The target is the cell wall assembly regulator SMI1 from Bradyrhizobium, and the binder is a nanobody of 123 residues. Both chains are numbered sequentially from the first residue shown.

Target sequence: MVVFERTKSPLSELDIKRVENRLGIRLPHDLREHYLRHNGGIPHPQFFPKDGDAYEVRKFLPMNIEGRIGMTFEDAYVSMVDQTPEDPEGYIPFANDPSGDMFLYSVRPESFGNIMFISHEDYKDPDRYIVFLAPTLEQFINSLTELPEGL

Starting nanobody, the first working design: QVQLVESGGGLAKPGGSLRLSCVATGTLNRILAMGWYRQAPGKDRELVAEIYGGGGITYADSVKGRFTISRDDAKNAVYLQMSDLKSEDTAVYYCNILETVSPRRSAKFWDYWGQGTRVTVSS

Predicted starting complex, target first:
Amino acid sequence: MVVFERTKSPLSELDIKRVENRLGIRLPHDLREHYLRHNGGIPHPQFFPKDGDAYEVRKFLPMNIEGRIGMTFEDAYVSMVDQTPEDPEGYIPFANDPSGDMFLYSVRPESFGNIMFISHEDYKDPDRYIVFLAPTLEQFINSLTELPEGL
Amino acid sequence: QVQLVESGGGLAKPGGSLRLSCVATGTLNRILAMGWYRQAPGKDRELVAEIYGGGGITYADSVKGRFTISRDDAKNAVYLQMSDLKSEDTAVYYCNILETVSPRRSAKFWDYWGQGTRVTVSS
């Protein structure tokens, strides 16, 4: 079972609607339900194992916080959109790794609901550089483990 | 104009099975997700199962291992195979389809809902 520590102020439905309106997006159902339960936070365990490697989740990005400490959900979305010249609104960042690279929720029709990973240096062409991790947010979270042996 | 037509509801005994079908008629742009929700008397509508455009599937905890969602893209149809039915599964079941007008971007999308099909599980 994954535990989220150091979550930020709980979000209401209205809080989430305010964020959606400000960003000009609508959150998919499972991502919205996640944020209603956990505004940001650090997952434990925190590693997503894939192909003999592991992707470390540093934290889920919080929304709608007063006084900013670190990257927010809103900042990450705006930053990716600003740095993506073609069709920039296909992915929603929701978590980062220790290097500042991003875990993404795909809102592209052909991969809607899939969880991906990208280096922040590759935002110029995300469709080329994303790495598929999991088919749903639930499966992504439920697959988090301690650091696998041998890594 | 898009209309969703549900069918397959009815009366079942505990432990029984039903298969719900939902077919979209009319012109759809791009389907992002298809799913089933239910509403029992006196309760809020809740998600039962959803299948996403990327192939992922989510189930409510209360139906995992008993219900199976599937889709038929040629017919724009979504199905819910319900097995091991219990009295708490009694509800009106609603088909839901999320659509976007954008071939590359789906941050703006619309819901379509069916009229509902009633499922009653009685001992």
């Amino acid at each position: 079972m994954v535990v989220f520590e150091r979550t930020k102020s709980p979000l209401s439905e209205l809080d989430i609607k305010r964020v959606e309106n400000r960003l000009g997006i609508r959150l998919p159902h499972d991502l919205r339900e996640h944020y209603l339960r956990h505004n940001g936070g650090i997952p434990h365990p925190q590693f997503f194992p894939k192909d003999g490697d592991a992707y470390e989740v540093r934290k889920f990005l919080p929304m709608n916080i007063e006084g900013r400490i670190g990257m927010t959900f809103e900042d990450a979305y705006v930053s990716m959109v600003d740095q993506t010249p073609e069709d920039p609104e296909g992915y929603i960042p929701f978590a980062n790794d220790p290097s500042g690279d991003m875990f993404l929720y795909s809102v592209r029709p052909e991969s809607f609901g899939n969880i991906m990973f990208i280096s922040h240096e590759d935002y110029k062409d995300p469709d080329r550089y994303i790495v598929f991790l999991a088919p749903t947010l639930e499966q992504f979270i439920n697959s988090l483990t301690e650091l696998p042996e041998g890594l | 104009q898009v209309q969703l037509v549900e069918s397959g509801g009815g009366l079942a005994k505990p432990g029984g099975s039903l298969r719900l079908s939902c077919v979209a008629t009319g012109t759809l742009n791009r389907i992002l997700a298809m799913g089933w929700y239910r509403q029992a008397p006196g309760k809020d509508r809740e998600l039962v199962a959803e299948i996403y455009g990327g192939g992922g599937i989510t189930y409510a905890d209360s139906v995992k291992g008993r219900f199976t969602i599937s889709r038929d893209d040629a017919k724009n149809a979504v199905y819910l195979q319900m097995s091991d039915l219990k009295s708490e599964d009694t509800a009106v079941y609603y088909c839901n389809i999320l659509e976007t007008v954008s071939p590359r971007r789906s941050a703006k999308f619309w819901d379509y809902w069916g009229q509902g099909t009633r499922v009653t599980v009685s001992s």

Nobody has measured any of this binding in the laboratory: the structures and the verdicts on strength below are all computed predictions.

The first trial makes one edit, L to I at position 32, in CDR1 of the binder. In the working design, L32 packs against P109 and F112 of the target. Once I32 is introduced, the interaction between this binder and the target is predicted to weaken. The working design keeps L32. The new side chain still reaches P109 and F112, and binder F109 even picks up a contact with target F112, while binder S106 loses its own. Leucine and isoleucine are equally greasy and the same size, so the contacts offer no clear explanation for the drop.

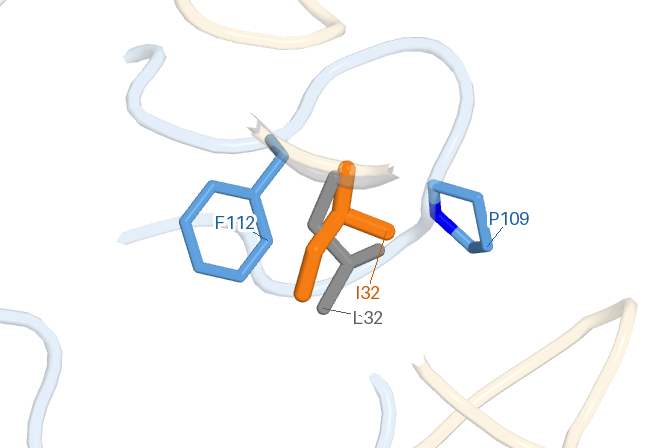
L to I at position 32, with the old side chain in gray, the new one in orange and target residues P109 and F112 in blue. Each close-up shows one of several predicted models, with close polar atoms joined by dashes; only those that persist from model to model count as bonds in the text.

The second trial moves to CDR2, with G to L at position 56. G56 sits lightly against target residues P135 and T136. In the L56 variant, the binder's hold on the target is predicted to be much weaker, and the edit is dropped. The model finds no placement of this variant that can be trusted, so its new contacts cannot be read. A likely reason is size: glycine has no side chain, and leucine puts a bulky one where the binder already lies close to the target.

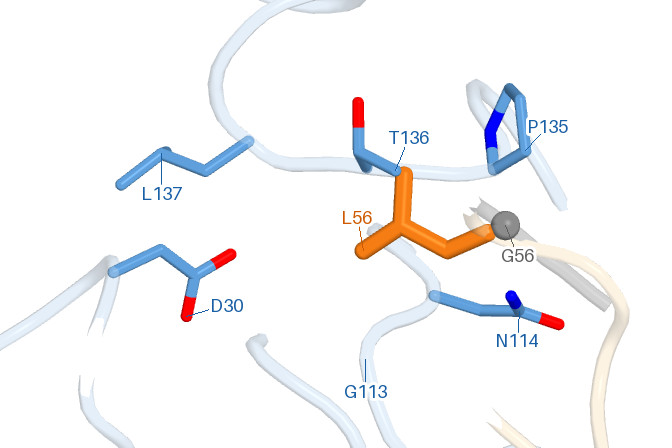
G to L at position 56, laid onto the earlier design's pose, near target residues P135 and T136.

The third trial is G to L at position 54, also in CDR2. G54 works through its backbone, which hydrogen-bonds to the backbone of target F112 and also to target N114. Once the L54 variant is adopted, the binder is expected to bind the target far more loosely. G54 stays in the working design. Again no reliable pose emerges. Leucine leaves the backbone groups in place, so the probable trouble is that its bulk keeps the loop from coming as close to the target.

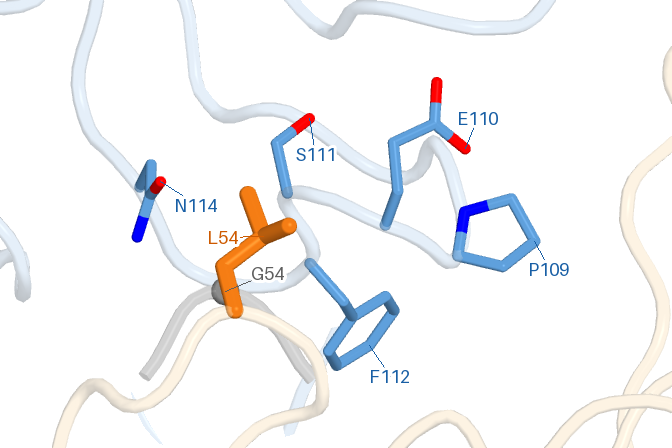
G to L at position 54, laid onto the earlier design's pose, near target residues F112 and N114.

The fourth trial pairs two CDR2 edits, G to L at position 54 and G to A at position 56. The working design has the backbone hydrogen bonds of G54 to target F112 and N114, and the light touch of G56 on target P135 and T136. Checked in silico, the pair looks like a severe binder downgrade, and neither edit is kept. The complex cannot be placed with confidence. L54 had already failed by itself in the predictions, so it could account for the whole loss, and this trial says little about A56.

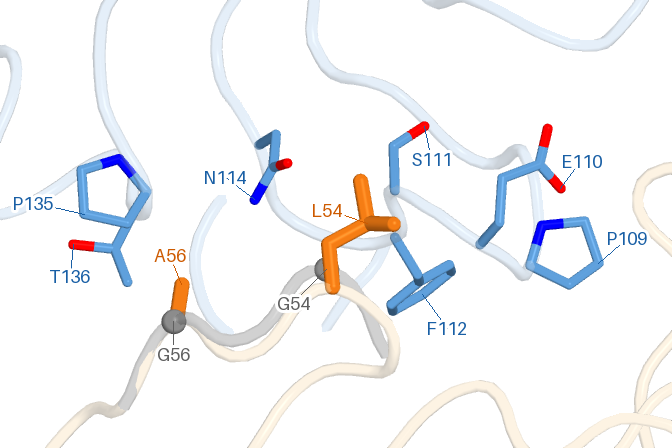
G to L at position 54 and G to A at position 56, laid onto the earlier design's pose, near target residues F112, N114, P135 and T136.

The fifth trial joins L to R at position 32 in CDR1 with G to S at position 56 in CDR2. L32 packs on target P109 and F112, and G56 rests lightly on target P135 and T136. Modeling suggests that, upon this double edit, the binder loses a great deal of affinity for the target. The working design is unchanged. No dependable pose is available to show what the new residues do. Arginine would bring a long, charged side chain to a spot where leucine meets a proline and a phenylalanine, which may be a poor match, but the two edits cannot be separated here.

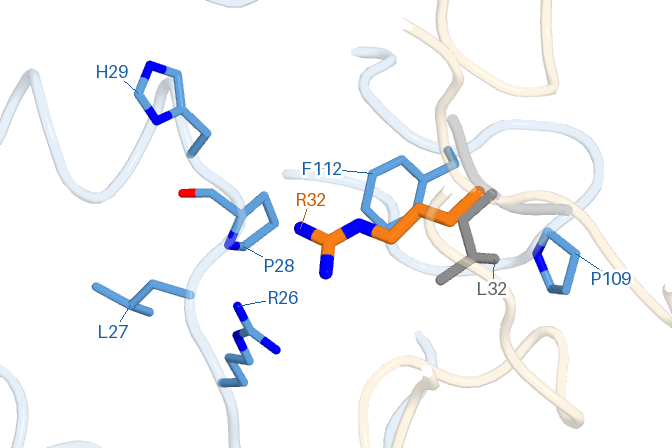
L to R at position 32, laid onto the earlier design's pose, near target residues P109 and F112.

The sixth trial combines N to S at position 29 in CDR1 with T to V at position 58 in CDR2. N29 has no lasting contact with the target, while T58 only grazes target T136 and E138. If both edits are engineered into this binder, the target is predicted to find it an essentially unchanged partner. The edits are not carried forward. S29 still makes no steady contact. V58 now packs on target T136, and binder Y52 gains a contact with target D30. These small gains do not register in the predicted strength, perhaps because both positions lie at the margin of the interface.

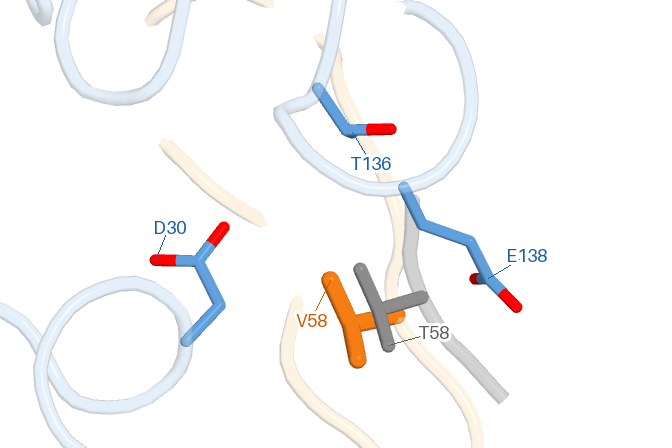
T to V at position 58, near target residues T136 and E138.

The seventh trial is D to G at position 111, in CDR3. D111 forms a salt bridge with target R26, its negative charge facing the arginine's positive one. Once G111 is introduced, the interaction between this binder and the target is predicted to persist about as before. The working design keeps D111. G111 has no steady contact with the target, so the salt bridge is truly gone. The inference is that this charge pair contributes little overall, possibly because R26 is still held by other binder residues, A107 and F109 among them.

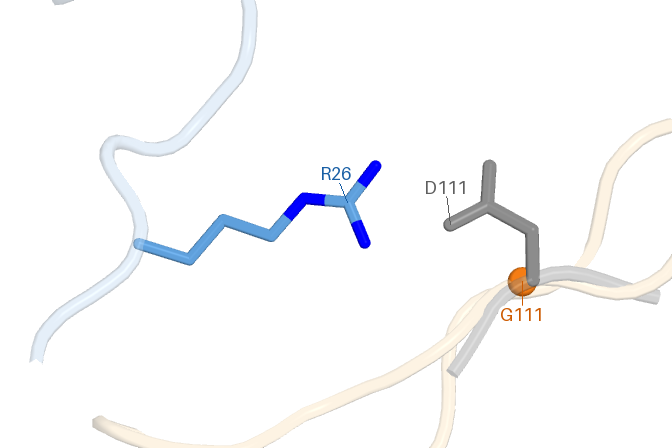
D to G at position 111, near target residue R26.

The eighth trial is A to F at position 33, at the end of CDR1. A33 is a small residue that just brushes target F112. In the F33 variant, the binder's hold on the target is predicted to be far weaker, and A33 remains. No trustworthy pose comes out of the modelling. Phenylalanine is aromatic and could in principle suit a phenylalanine neighbor, but it is much larger than alanine, and lack of room is the simpler explanation.

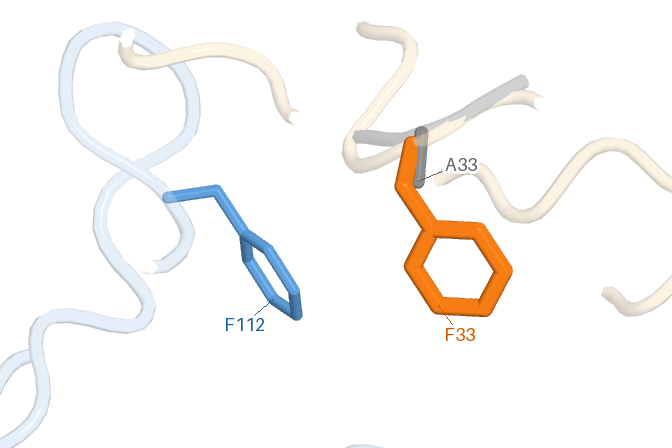
A to F at position 33, laid near target residue F112.

The ninth trial returns to position 54 in CDR2, this time with G to D. As before, the backbone of G54 hydrogen-bonds to target F112 and N114. Once the D54 variant is adopted, the binder is expected to bind the target much more loosely. The edit is set aside. The pose is too uncertain to interpret. Aspartate is smaller than leucine but polar and charged, and it fares just as badly, which suggests that the problem at this position is having a side chain at all, whatever its character.

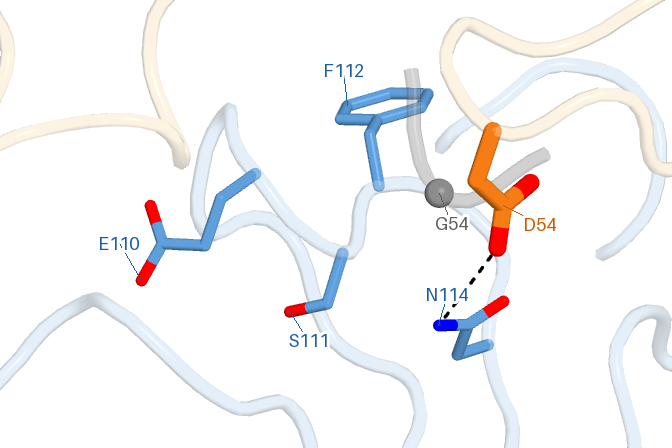
G to D at position 54, near target residues F112 and N114.

The tenth trial is F to D at position 109, in CDR3. F109 packs its aromatic ring on target R26. Checked in silico, D109 looks like a binder downgrade, a plain one, and F109 stays. D109 only skims R26, despite carrying the opposite charge. Elsewhere in CDR3, binder R104 loses its salt bridge with target D87 and its backbone hydrogen bond to target R108, and the side chain of binder S106 lets go of the backbone of target V107. The likely reason is that a short, charged residue cannot replace the broad packing surface of phenylalanine.

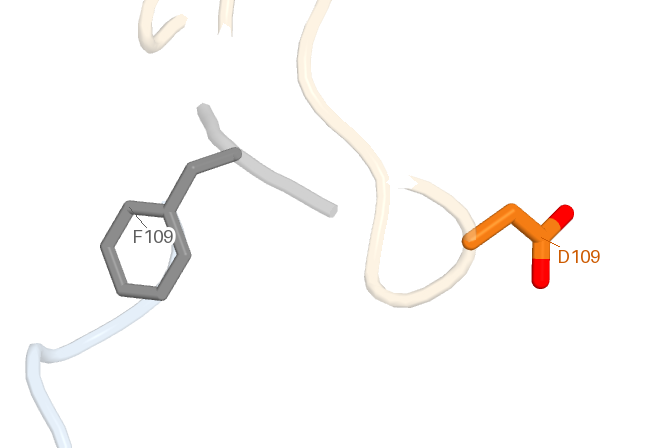
F to D at position 109, with the old binder laid onto the new pose; no target residue is close enough to be drawn.

The eleventh trial goes back to position 32 in CDR1 with L to A. L32 packs on target P109 and F112. Modeling suggests that, upon this edit, the binder gains affinity for the target. A32 is carried forward and becomes part of the working design. A32 keeps F112 but gives up P109. Around it, binder L47 now packs on target H29, Y52 on target D30 and K108 on target G24, while R104 and S106 lose some CDR3 contacts. Perhaps the smaller side chain lets the binder settle differently against the target; isoleucine, as large as leucine, would not have offered that room.

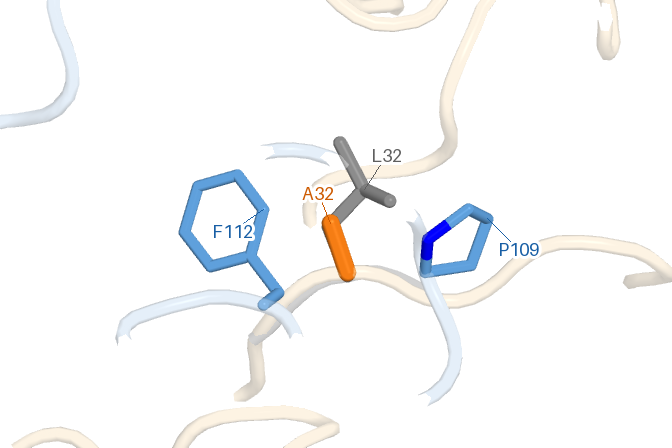
L to A at position 32, near target residues P109 and F112.

The twelfth trial is F to A at position 109, in CDR3. In the new working design, F109 packs on both R26 and F112 of the target. If A109 is engineered into this binder, the target is predicted to find it a far looser partner. F109 is retained. No confident placement remains to be examined. Alanine is uncharged, so charge cannot be the complaint this time; the loss of a large greasy surface is the more probable cause.

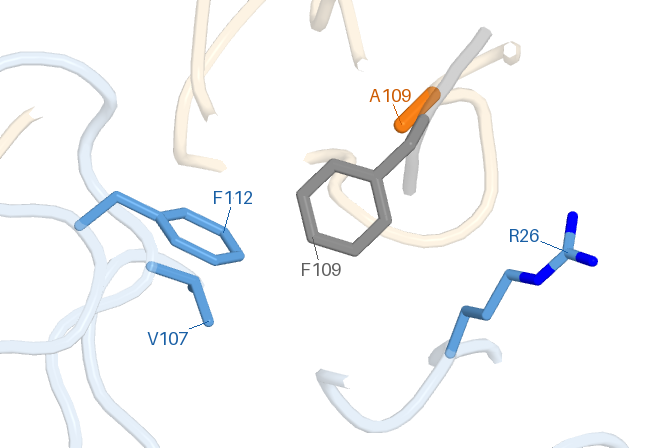
F to A at position 109, laid near target residues R26 and F112.

The thirteenth trial pairs G to I at position 54 in CDR2 with R to K at position 105 in CDR3. G54 keeps a backbone-to-backbone hydrogen bond with target F112, and R105 lies loosely beside target E89. Once both edits are introduced, the interaction between this binder and the target is predicted to weaken severely. Neither is adopted. The pose cannot be relied on. Isoleucine adds bulk at a position where leucine and aspartate had also failed, so it is the natural suspect, but the part played by K105 remains unknown.

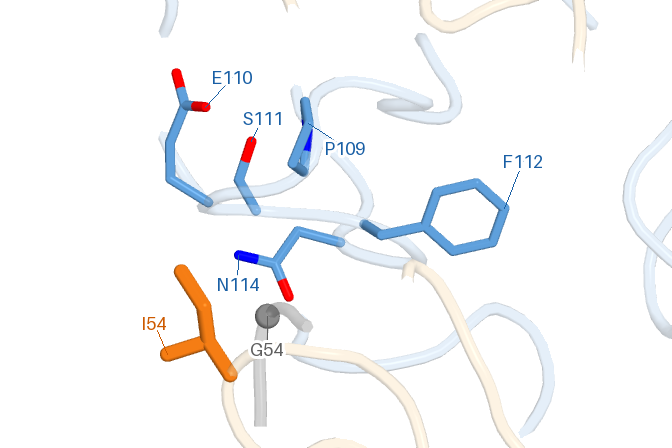
G to I at position 54, near target residues F112 and N114.

The fourteenth trial joins R to S at position 30 in CDR1 with K to L at position 108 in CDR3. R30 packs on target P109, and K108 packs on target G24. In this double variant, the binder's hold on the target is predicted to be stronger. Both edits enter the working design. S30 still packs on P109, while L108 now packs on target I25. A greasy leucine suits an isoleucine better than a charged lysine would, which may be part of the gain, though the trial does not show how the credit divides.

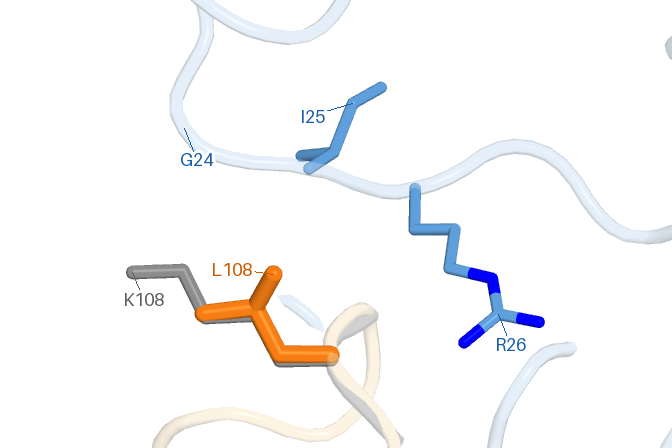
K to L at position 108, near target residues G24 and I25.

The fifteenth trial is G to S at position 56 in CDR2, now alone. G56 still lies lightly against target P135 and T136. Once the S56 variant is adopted, the binder is expected to bind the target far more loosely, so G56 stays. This time the new contacts can be read: S56 packs on T136, yet binder Y52 loses its own contact with T136, and A33 loses target F112. It seems that even a small side chain here takes up space that its neighbors need.

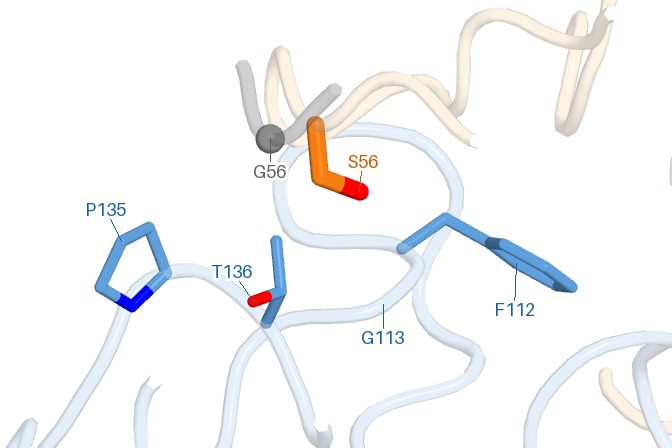
G to S at position 56, near target residues F112, P135 and T136.

The sixteenth trial is F to L at position 109, in CDR3. F109 now packs on target R26, V107 and F112. Checked in silico, L109 looks like a wash, and the working design keeps F109. L109 holds on to R26 and F112 and trades V107 for P28. Binder Y37 and E50 gain hydrogen bonds to target H29, while L47 loses its packing there. Leucine is large and greasy without being aromatic, so bulk and greasiness probably matter more at this position than a ring.

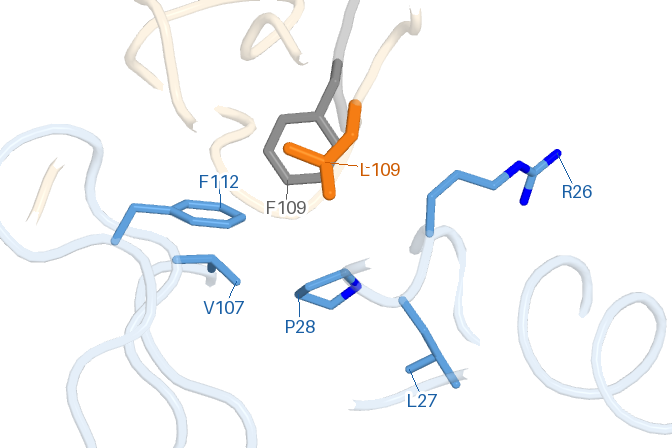
F to L at position 109, near target residues R26, P28, V107 and F112.

The seventeenth trial is R to N at position 104, in CDR3. R104 only brushes target D87 and E89 in the working design. Modeling suggests that, upon this edit, the binder retains its affinity for the target. R104 is left in place. The backbone of N104 hydrogen-bonds to target R108. Removing the positive charge costs nothing visible, presumably because the arginine was not firmly engaged with either acid.

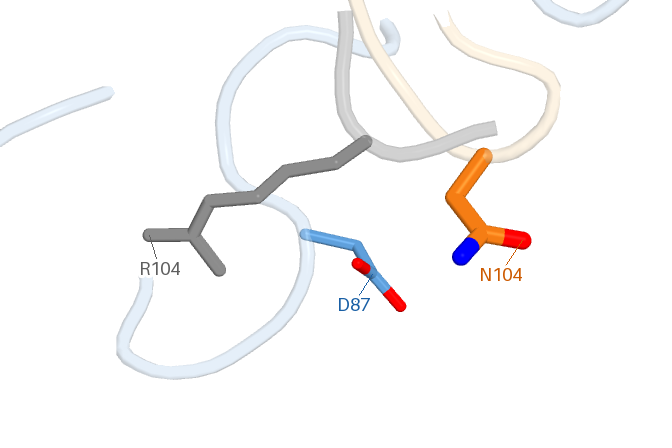
R to N at position 104, with the old binder laid onto the new pose, near target residue D87.

The best design overall is therefore the working design from the fourteenth trial. It carries S30, A32 and L108 and is predicted to bind better than the starting nanobody, with moderate confidence in its modelled interface.

Final nanobody: QVQLVESGGGLAKPGGSLRLSCVATGTLNSIAAMGWYRQAPGKDRELVAEIYGGGGITYADSVKGRFTISRDDAKNAVYLQMSDLKSEDTAVYYCNILETVSPRRSALFWDYWGQGTRVTVSS

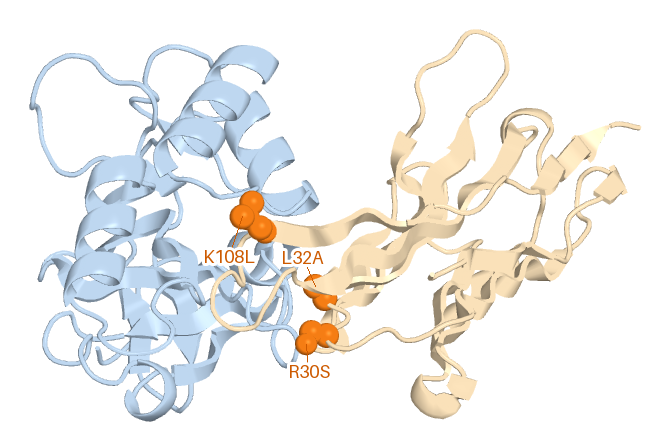
The whole final complex, with the target in pale blue, the binder in pale orange and the side chains that differ from the start as orange spheres.

What this target seems to want, as far as the predictions go, is a close-fitting CDR2 and a greasy CDR3. Position 54 favors glycine: its backbone bonds to target F112, and every variant containing a replacement, whether leucine, isoleucine or aspartate, is predicted to fail badly. Position 56 favors glycine too. Leucine and serine each fail there alone, while alanine was seen only alongside L54. Position 33 favors a small residue, since phenylalanine is far worse.

In CDR1, position 32 favors alanine over leucine or isoleucine beside target F112; arginine looks unpromising but was tried only together with S56. In CDR3, position 109 favors a large greasy side chain against target R26 and F112. Phenylalanine and leucine serve about equally, while alanine and aspartate lose ground. L108 beside target I25 and S30 beside target P109 are favored as a pair, their separate worth unknown.

Charge deserves less trust than it invites. Neither the salt bridge from D111 to target R26 nor the positive charge at position 104 appears to be needed. The modelled salt bridges from binder K64 to target E138 and from binder R105 to target E89 have not been tested alone, so keeping them is caution rather than a finding. Above all, the predictions warn against adding side chains to the two CDR2 glycines, even where a new contact looks attractive.